# Editing an antibody Fv against a VOC domain-containing protein

The starting design was an antibody Fv modelled against a VOC domain-containing protein from unclassified Planctomycetota. Every structure and binding outcome described here was computed, and none was measured.

Target: MARFHHVGVPSKVRRDGETYLEGGKVHITDPGRHPYGFEYLRFERGSPLPKELQTMPHVAFMVESVEAALEGEKVVLPPLDATPELRVAFIMKDGVLIEVMQRR

Starting design: VH: QVQLQQSGPELVRPGVSVKISCKGSGYTFTDYYMHWVKQSHAKSLEWIGVFEPENGKTNYNQKFKGRATMTVDKSSSTAYMELARLTSEDSAIYYCARDPGPSRLGHRMYYWGQGTSVTVSS VL: DIVLTQSPASLAVSLGQRATISCRASESLSYIFSSFMNWFQQKPGQPPKLLISAASSLESGVPARFIGSGSGTDFSLNIHPVEEDDTAMYFCQQTVSRPFTFGGGTKLEIK

Predicted starting complex, target first:
Amino acid sequence: MARFHHVGVPSKVRRDGETYLEGGKVHITDPGRHPYGFEYLRFERGSPLPKELQTMPHVAFMVESVEAALEGEKVVLPPLDATPELRVAFIMKDGVLIEVMQRR
Amino acid sequence: QVQLQQSGPELVRPGVSVKISCKGSGYTFTDYYMHWVKQSHAKSLEWIGVFEPENGKTNYNQKFKGRATMTVDKSSSTAYMELARLTSEDSAIYYCARDPGPSRLGHRMYYWGQGTSVTVSS
Amino acid sequence: DIVLTQSPASLAVSLGQRATISCRASESLSYIFSSFMNWFQQKPGQPPKLLISAASSLESGVPARFIGSGSGTDFSLNIHPVEEDDTAMYFCQQTVSRPFTFGGGTKLEIK
Repeated sequence: MARFHHVGVPSKVRRDGETYLEGGKVHITDPGRHPYGFEYLRFERGSPLPKELQTMPHVAFMVESVEAALEGEKVVLPPLDATPELRVAFIMKDGVLIEVMQRR
Repeated sequence: QVQLQQSGPELVRPGVSVKISCKGSGYTFTDYYMHWVKQSHAKSLEWIGVFEPENGKTNYNQKFKGRATMTVDKSSSTAYMELARLTSEDSAIYYCARDPGPSRLGHRMYYWGQGTSVTVSS
Repeated sequence: DIVLTQSPASLAVSLGQRATISCRASESLSYIFSSFMNWFQQKPGQPPKLLISAASSLESGVPARFIGSGSGTDFSLNIHPVEEDDTAMYFCQQTVSRPFTFGGGTKLEIK
């Protein structure tokens, strides 16, 4: 059963409380500190992440298994460990960019 | 508005147990991890463990496994840490600290309780 | 367990100058997107206060004169210019591997 986690919102606006994720060349905000669960993403030029992640909003869900959630789906970003304890992937379903997230 | 209010100081004899409480308010208690941290007289900080409220799982630092027990009462939004078989080396300040849980930002202990002083004396 | 070695254990810095605190990890803290090193400030009678997360990211409400940097195994906290209010203990913390561990602390005094 998938459980809603956050909404990713690409933005060019610099905001207080940004964390720089060097490997993705992106500044992100903490969705836990936003009343609507928004994670703002401000990408630098040359980010290695797929163009969809840089330009489209996404909805993110906690799932039991990232690999199982990807079965039969269009994969935008294959599974990776974003942190030692968090595995993520991105899919496109019905024109919606979806992040699936699994605690390890 | 987020607050973690811990129980008061404990003065106890060696060999007994102490149970420290940490009441969370101003947020949805079960949405956040709760960590426990010991700070000894030498100022060193030691992580005791974490309670993951979504799944009820605990994870203990091996140094405290078998002596520390973390529990929660969801209805009162209160976390507990019980430490057994106390010695003078357990005299310390014990903190609870809140963590938003799984996030690409990593674990971040931004909100802390005020600390509970435990003194073990003969 | 990942061991964090802080240095120096103590330093005294003139008002307005630069303070540099080093933290070395026994294993790399770098991951695909970031390095998971946090920095805390602690004043007497208070709990630790999170200053910097993810090696270099300033927490809300923390002055910009606190600058975290580093990757891999070598990290630093720079404070410039140092102000009177900065007298405190400073701790690094890793959150890559459980048990999460802290450095031994650095006492900063303003002279």

Numbering is sequential along each chain. Binder residues carry a VH or VL prefix, and unprefixed residues belong to the target.

CDR-H3 lay against the target's strands, where VH Arg104 formed salt bridges with Glu39 and Glu99 and VH Leu105 rested on Thr19, Ile28 and Asp30. From CDR-H2, VH Glu52 and VH Glu54 paired with Arg103 and Arg3, respectively. The light chain covered the helical Glu22–Gly24 segment and the stretch from Leu80 to Glu85. Each variant was built on the baseline, the best design up to that point, and compared with it.

## 1. VH P102M

For VH P102M, the computed call was better. Both residues in this CDR-H3 position made a backbone hydrogen bond to His5 and lay against Arg103, but methionine exchanged Met62 for Glu85 and Leu86. Its longer, flexible side chain may have fitted the surface more closely, although VH Tyr33 lost its hydrogen bond to Arg103. The variant became the baseline.

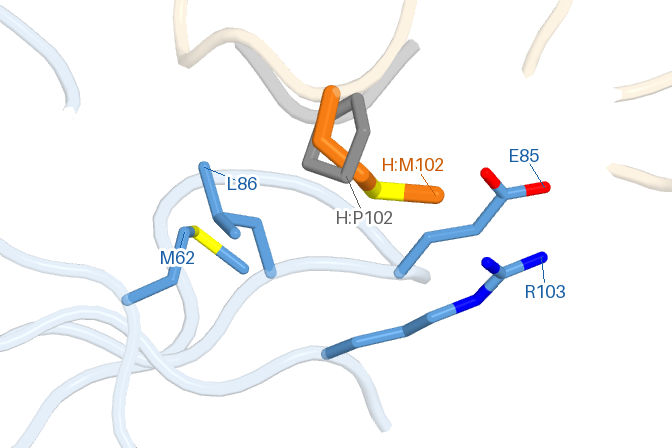
VH P102M near Met62, Glu85, Leu86 and Arg103, with the old side chain gray, the new one orange and target residues blue. The close-ups each come from a single predicted structure, whose polar contacts are dashed; some don't hold up in repeat predictions, and the text doesn't count them.

## 2. VH G106V

VH G106V yielded a much looser predicted binder. The CDR-H3 glycine had made no stable contact, and valine only grazed Thr19 and Leu21. Nearby, VH Arg104 lost its hydrogen bond to His6 and its contact with Leu21. A branched side chain probably disturbed a loop shape that glycine allowed. The edit was dropped.

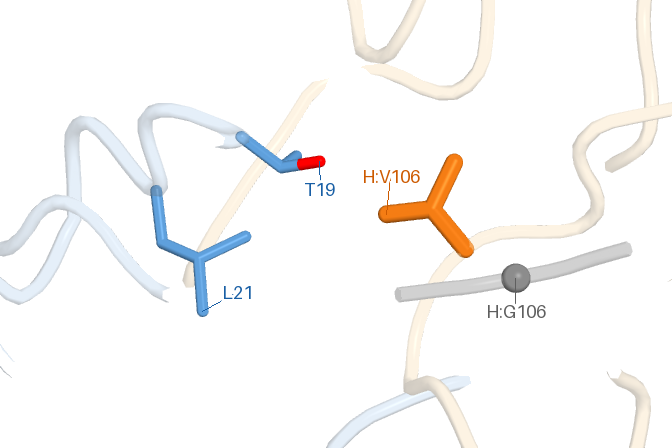
VH G106V beside Thr19 and Leu21.

## 3. VL L58R

With VL L58R, predicted affinity was flat. Leucine in CDR-L2 had brushed Gly17 and Glu18, while arginine brushed only Glu18 and formed no salt bridge. The position seemed too peripheral for the charge to matter, and the baseline stood.

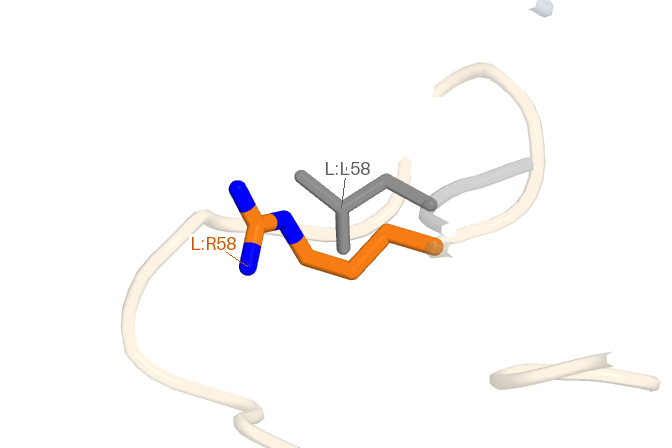
VL L58R, with no target residue close enough to be drawn.

## 4. VH Y110R

VH Y110R had no appreciable effect on predicted binding. Like the tyrosine, this CDR-H3 arginine lay against Arg33, and it added a salt bridge with Asp30. Repulsion between the two arginines may have cancelled that attraction. The edit was not kept.

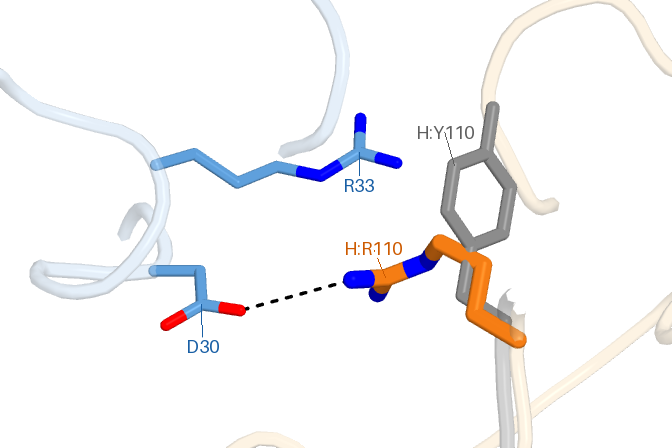
VH Y110R beside Asp30 and Arg33.

## 5. VH E52D, VH N55E and VL I32M

In silico, affinity declined with VH E52D, VH N55E and VL I32M. In CDR-H2, VH Asp52 preserved the salt bridge to Arg103, and VH Glu55 added another where asparagine had hardly reached. VL Met32 in CDR-L1 stayed on Leu80, but VL Phe36 and VL Val96 both left Pro84. That lost packing may have outweighed the extra charge pair. All three edits were discarded.

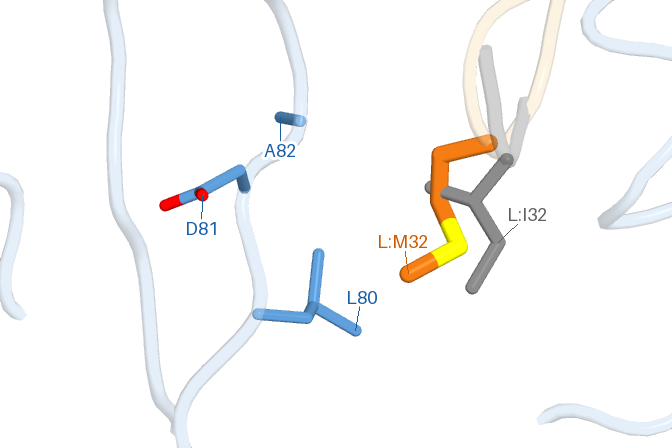
VL I32M near Leu80, Asp81 and Ala82.

## 6. VH R104S

When VH R104S was applied, binding was predicted to stay level. Serine gave up the salt bridges to Glu39 and Glu99, the hydrogen bond to His6 and the packing against Leu21 and Ile28, leaving only glancing contacts. The cost of shedding water from a large charged group may have offset what arginine gained, and VH Leu105 now covered Leu21. The baseline retained arginine.

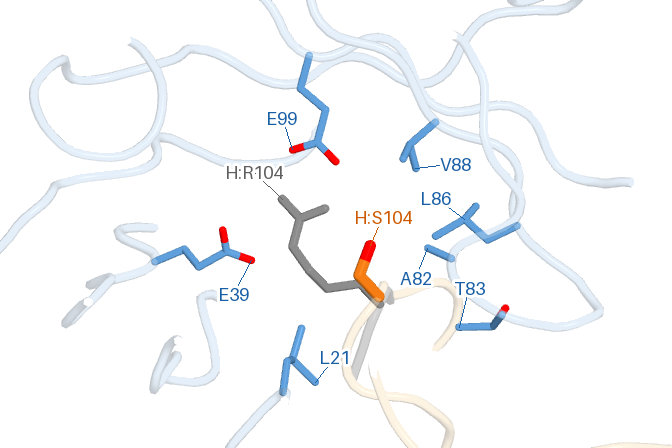
VH R104S among Leu21, Glu39, Ala82, Thr83, Leu86, Val88 and Glu99.

## 7. VH E52A, VH L105N and VL Y31L

The computed call on VH E52A, VH L105N and VL Y31L was worse. Alanine removed a salt bridge to Arg103, while VL Leu31 in CDR-L1 kept tyrosine's contacts with Thr83 and Pro84. VH Asn105 held Thr19 but lost Ile28 and Asp30, and VH Met102 lost its backbone bond to His5. A polar amide plausibly suited Ile28 poorly, though no edit was isolated. None was kept.

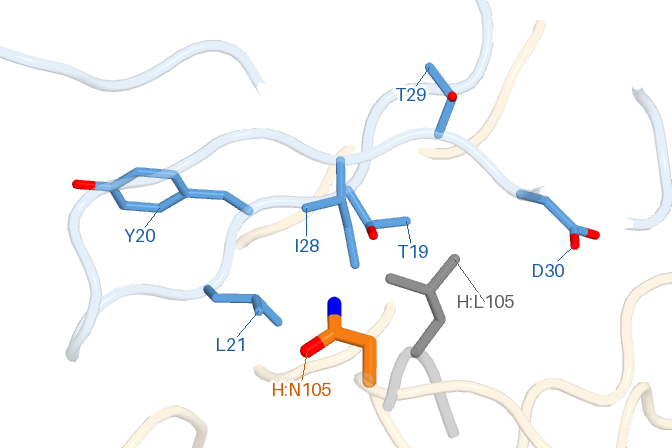
VH L105N near Thr19, Tyr20, Leu21, Ile28, Thr29 and Asp30.

## 8. VH G101Y, VH S103G and VH L105P

Together, VH G101Y, VH S103G and VH L105P yielded a tighter predicted binder. Where glycine had made no lasting contact, VH Tyr101 lay against His5 and Gly32 and hydrogen-bonded to the His5 backbone. VH Gly103, like the serine before it, contributed little contact. VH Pro105 kept Thr19 and Ile28 but released Asp30.

Around Arg103, VH Tyr33 and VH Glu54 gained contacts as VH Glu52 lost its salt bridge. Added aromatic surface and a proline-stiffened CDR-H3 could both have helped, but their shares were not separable. All three edits entered the baseline.

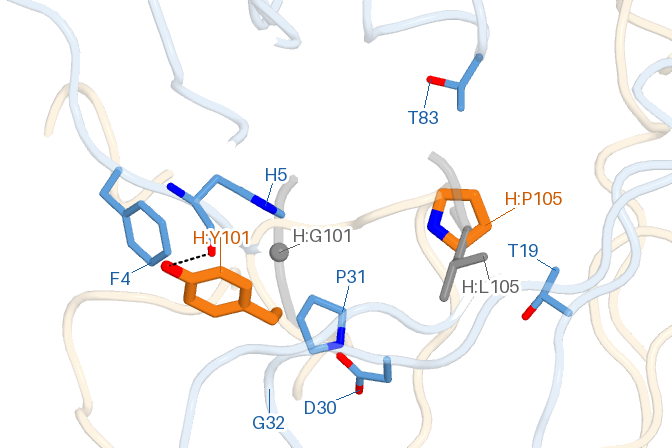
VH L105P and VH G101Y with Phe4, His5, Thr19, Asp30, Pro31, Gly32 and Thr83.

## 9. VH P105N and VL I32M

Predicted affinity was sharply down with VH P105N and VL I32M. Asparagine gained a hydrogen bond to Thr19 but again failed to cover Ile28, while methionine kept the Leu80 contact. VH Tyr101 left Gly32, and VH Glu52 replaced VH Glu54 at Arg103. The new bond apparently did not repay the lost packing, although either edit could have contributed. Both were dropped.

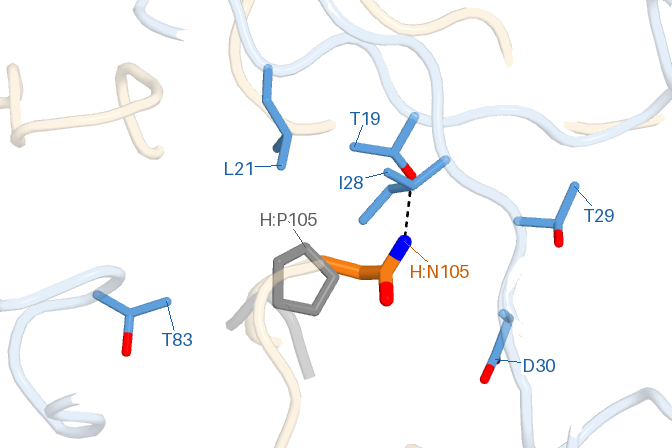
VH P105N near Thr19, Leu21, Ile28, Thr29, Asp30 and Thr83.

## 10. VH Y32Q, VH P105T and VL R98N

VH Y32Q, VH P105T and VL R98N weakened predicted binding. Glutamine in CDR-H1 lost a faint contact with Gly32, and asparagine in CDR-L3 lost the salt bridge to Glu85. Threonine preserved the Thr19 and Ile28 contacts, yet VH Tyr101 no longer lay against His5 and Gly32. The missing charge or a looser CDR-H3 could account for the decline. The baseline was unchanged.

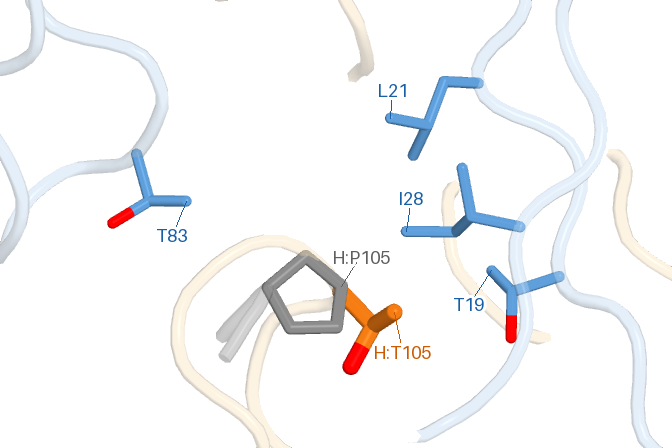
VH P105T near Thr19, Leu21, Ile28 and Thr83.

## 11. VH N55E

In silico, the VH N55E variant's affinity fell below the baseline's. Neither residue held a contact with the target, but neighbouring VH Glu54 lost its packing and salt bridge with Arg103. Another acid in an already acidic CDR-H2 may have unsettled the loop. The edit, which had also featured in the decline of variant 5, was discarded.

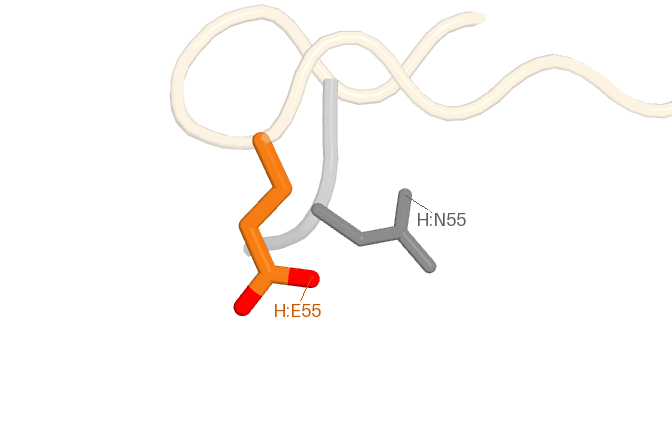
VH N55E, with no target residue near enough to be drawn.

## 12. VL Y31S and VL R98K

With VL Y31S and VL R98K applied, binding was expected to drop steeply. Lysine maintained the salt bridge to Glu85, whereas serine lost Thr83 and Pro84, which both tyrosine and leucine had covered. VH Glu54 also shifted from Arg103 to Arg3. Loss of bulk over Pro84 was a likely cause, though it was not tested alone. Neither edit was kept.

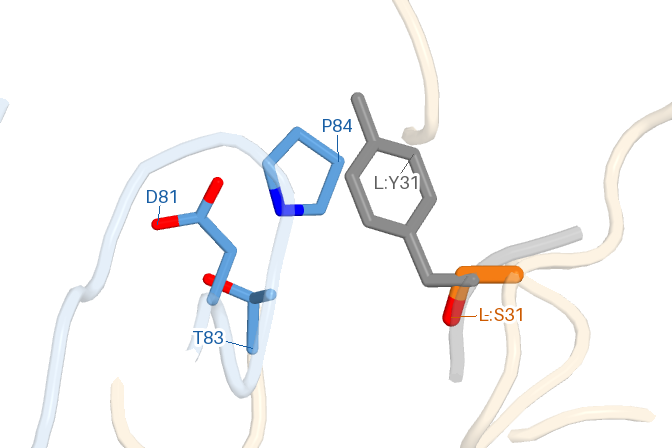
VL Y31S near Asp81, Thr83 and Pro84.

## 13. VH R104A and VL S60G

For VH R104A and VL S60G, the computed call was far worse. Alanine lost the packing against His5 and His6 and the salt bridges to Glu39 and Glu99. Glycine removed VL Ser60's hydrogen bonds to Asp16 and Arg33. Because VH R104S had been neutral on an earlier baseline, the missing arginine was not a sufficient explanation. The remodelled CDR-H3 may have relied on it more, or the light-chain bonds may have mattered. Both edits were dropped.

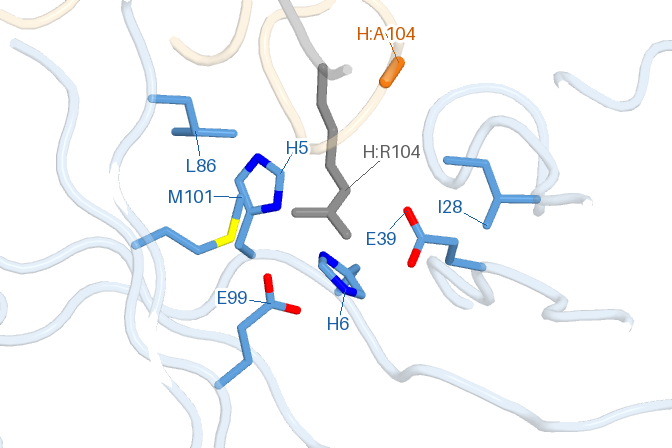
VH R104A among His5, His6, Ile28, Glu39, Leu86, Glu99 and Met101.

## 14. VL S34A and VL S35N

VL S34A and VL S35N yielded a binder predicted to hold the target more tightly. Alanine skimmed Tyr20 and Leu21 as serine had, and asparagine just reached Glu22. The clearer changes were elsewhere in CDR-L1, where VL Tyr31 gained Asp81 and Ala82 and VL Ile32 gained Ala82. The pair probably acted indirectly, settling the loop against this strand, and became part of the baseline.

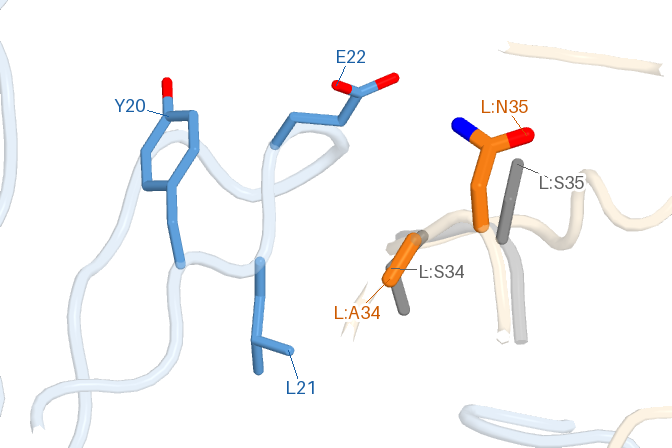
VL S34A and VL S35N beside Tyr20, Leu21 and Glu22.

## 15. VH E52D and VL I32M

Predicted affinity was down with VH E52D and VL I32M. Aspartate formed a salt bridge with Arg103 that the glutamate had lacked, and methionine lay on Asp81 instead of Ala82. VH Pro105 lost Leu21, and VL Val96 lost Pro84. As in variant 5, an added charge pair did not appear to compensate for lost nonpolar contact. The baseline stood.

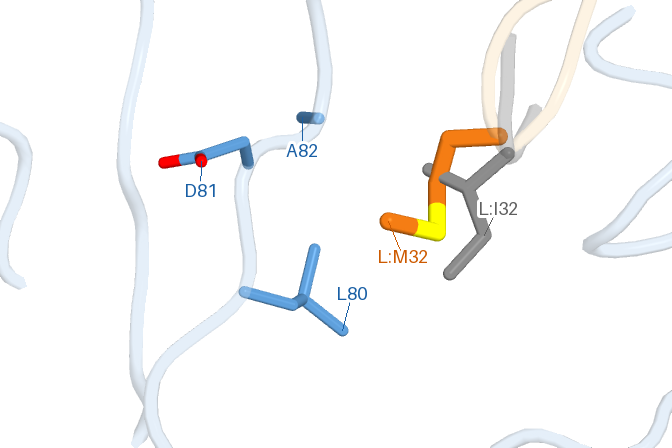
VL I32M next to Leu80, Asp81 and Ala82.

## 16. VL F33S, VL R98S and VL F100Y

VL F33S, VL R98S and VL F100Y greatly weakened predicted binding. VL Ser33 kept the backbone bonds to Glu22 and Gly23 and added a bond to the Ala82 backbone, but lost the ring's packing against Gly23, Gly24, Leu49, Leu80 and Ala82. In CDR-L3, VL Ser98 lost the Glu85 salt bridge, while VL Tyr100 hydrogen-bonded to that residue. The new polar bonds were probably poor substitutes for a buried ring and a charge pair. The set was discarded.

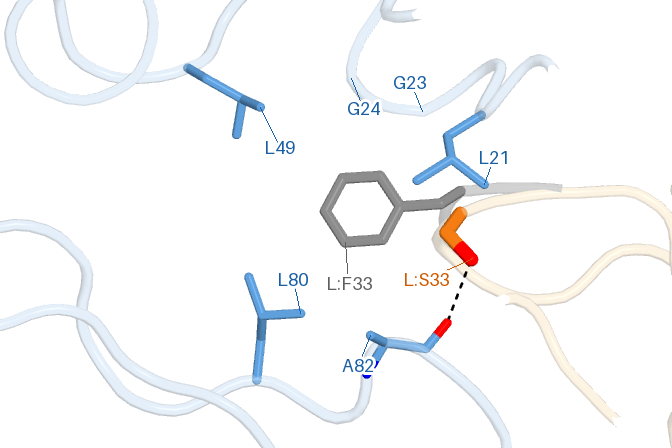
VL F33S among Leu21, Gly23, Gly24, Leu49, Leu80 and Ala82.

## 17. VH Y33K, VH P100G and VH R108V

In silico, affinity declined with VH Y33K, VH P100G and VH R108V. Lysine in CDR-H1 paired with Glu85 but replaced tyrosine's hydrogen bond and packing at Arg103 with a like charge. In CDR-H3, glycine lost a slight contact with Asp30, valine lost the hydrogen bond to Thr19, and VH Pro105 left Leu21 and Ile28. Repulsion and added loop flexibility may both have contributed. None of the edits was kept.

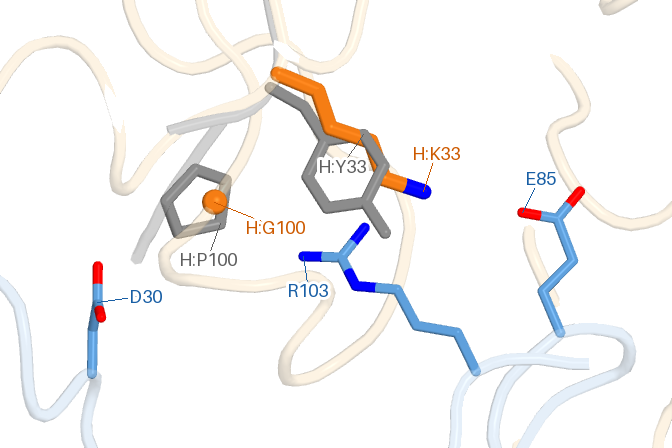
VH Y33K and VH P100G with Asp30, Glu85 and Arg103.

## 18. VH Y32T, VH E54Q and VL I32V

When VH Y32T, VH E54Q and VL I32V were applied, binding was predicted to go down. Threonine lost the marginal Gly32 contact, and the shorter valine only grazed Ala82. Neutral glutamine left Arg103 for Arg3, with VH Glu52 taking over the salt bridge. VH Arg104 also lost its packing against His5 and His6, and VH Pro105 lost Ile28, suggesting several small losses rather than one cause. The baseline was retained.

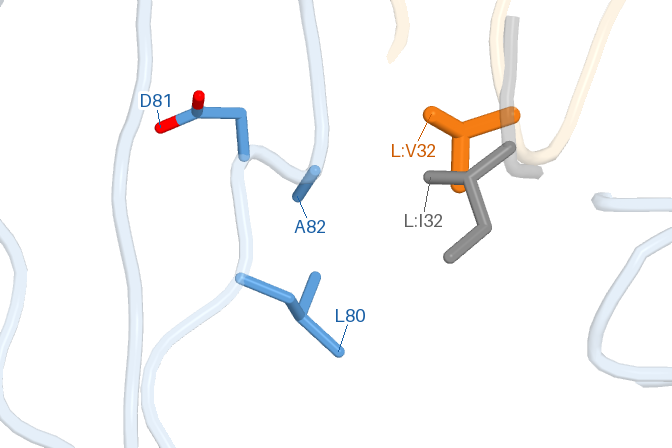
VL I32V near Leu80, Asp81 and Ala82.

## The best design and what the target favors

The best design was variant 14, which carried VH G101Y, P102M, S103G and L105P with VL S34A and S35N. It was predicted to bind far better than the start, with a confidently modelled interface.

Final design: VH: QVQLQQSGPELVRPGVSVKISCKGSGYTFTDYYMHWVKQSHAKSLEWIGVFEPENGKTNYNQKFKGRATMTVDKSSSTAYMELARLTSEDSAIYYCARDPYMGRPGHRMYYWGQGTSVTVSS VL: DIVLTQSPASLAVSLGQRATISCRASESLSYIFANFMNWFQQKPGQPPKLLISAASSLESGVPARFIGSGSGTDFSLNIHPVEEDDTAMYFCQQTVSRPFTFGGGTKLEIK

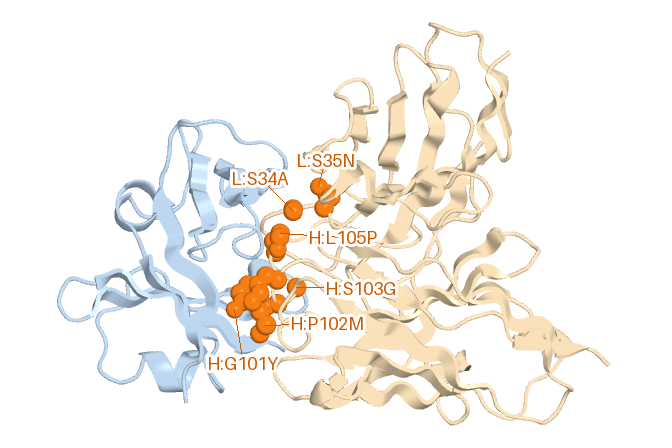
The final complex, with the target pale blue, the binder pale orange and side chains that differ from the start as orange spheres.

In CDR-H3, the predictions favored methionine at VH 102, the only gain traced to a single edit, and glycine at VH 106. As a group, they also favored an aromatic at VH 101 over His5 and Gly32, glycine at VH 103, and proline at VH 105 against Thr19, Leu21 and Ile28. VH Arg104 paired with Glu39 and Glu99, though serine matched it on an earlier baseline.

In CDR-L1, the predictions favored bulky side chains: VL Phe33 against Leu49 and Leu80, VL Tyr31 over Asp81 to Pro84, and VL Ile32 on Ala82, supported by VL Ala34 and VL Asn35. The favored polar partners were VL Arg98 for Glu85, VL Ser60 for Asp16, and VH Tyr33 with VH Glu54 for Arg103. Most of these preferences were inferred from combined edits.

The predictions argued against valine at VH 106, an extra acid at VH 55, polar residues at VH 105 and serine in place of the CDR-L1 aromatics. Added salt bridges brought no predicted benefit when they came beside a like charge or at the expense of close packing.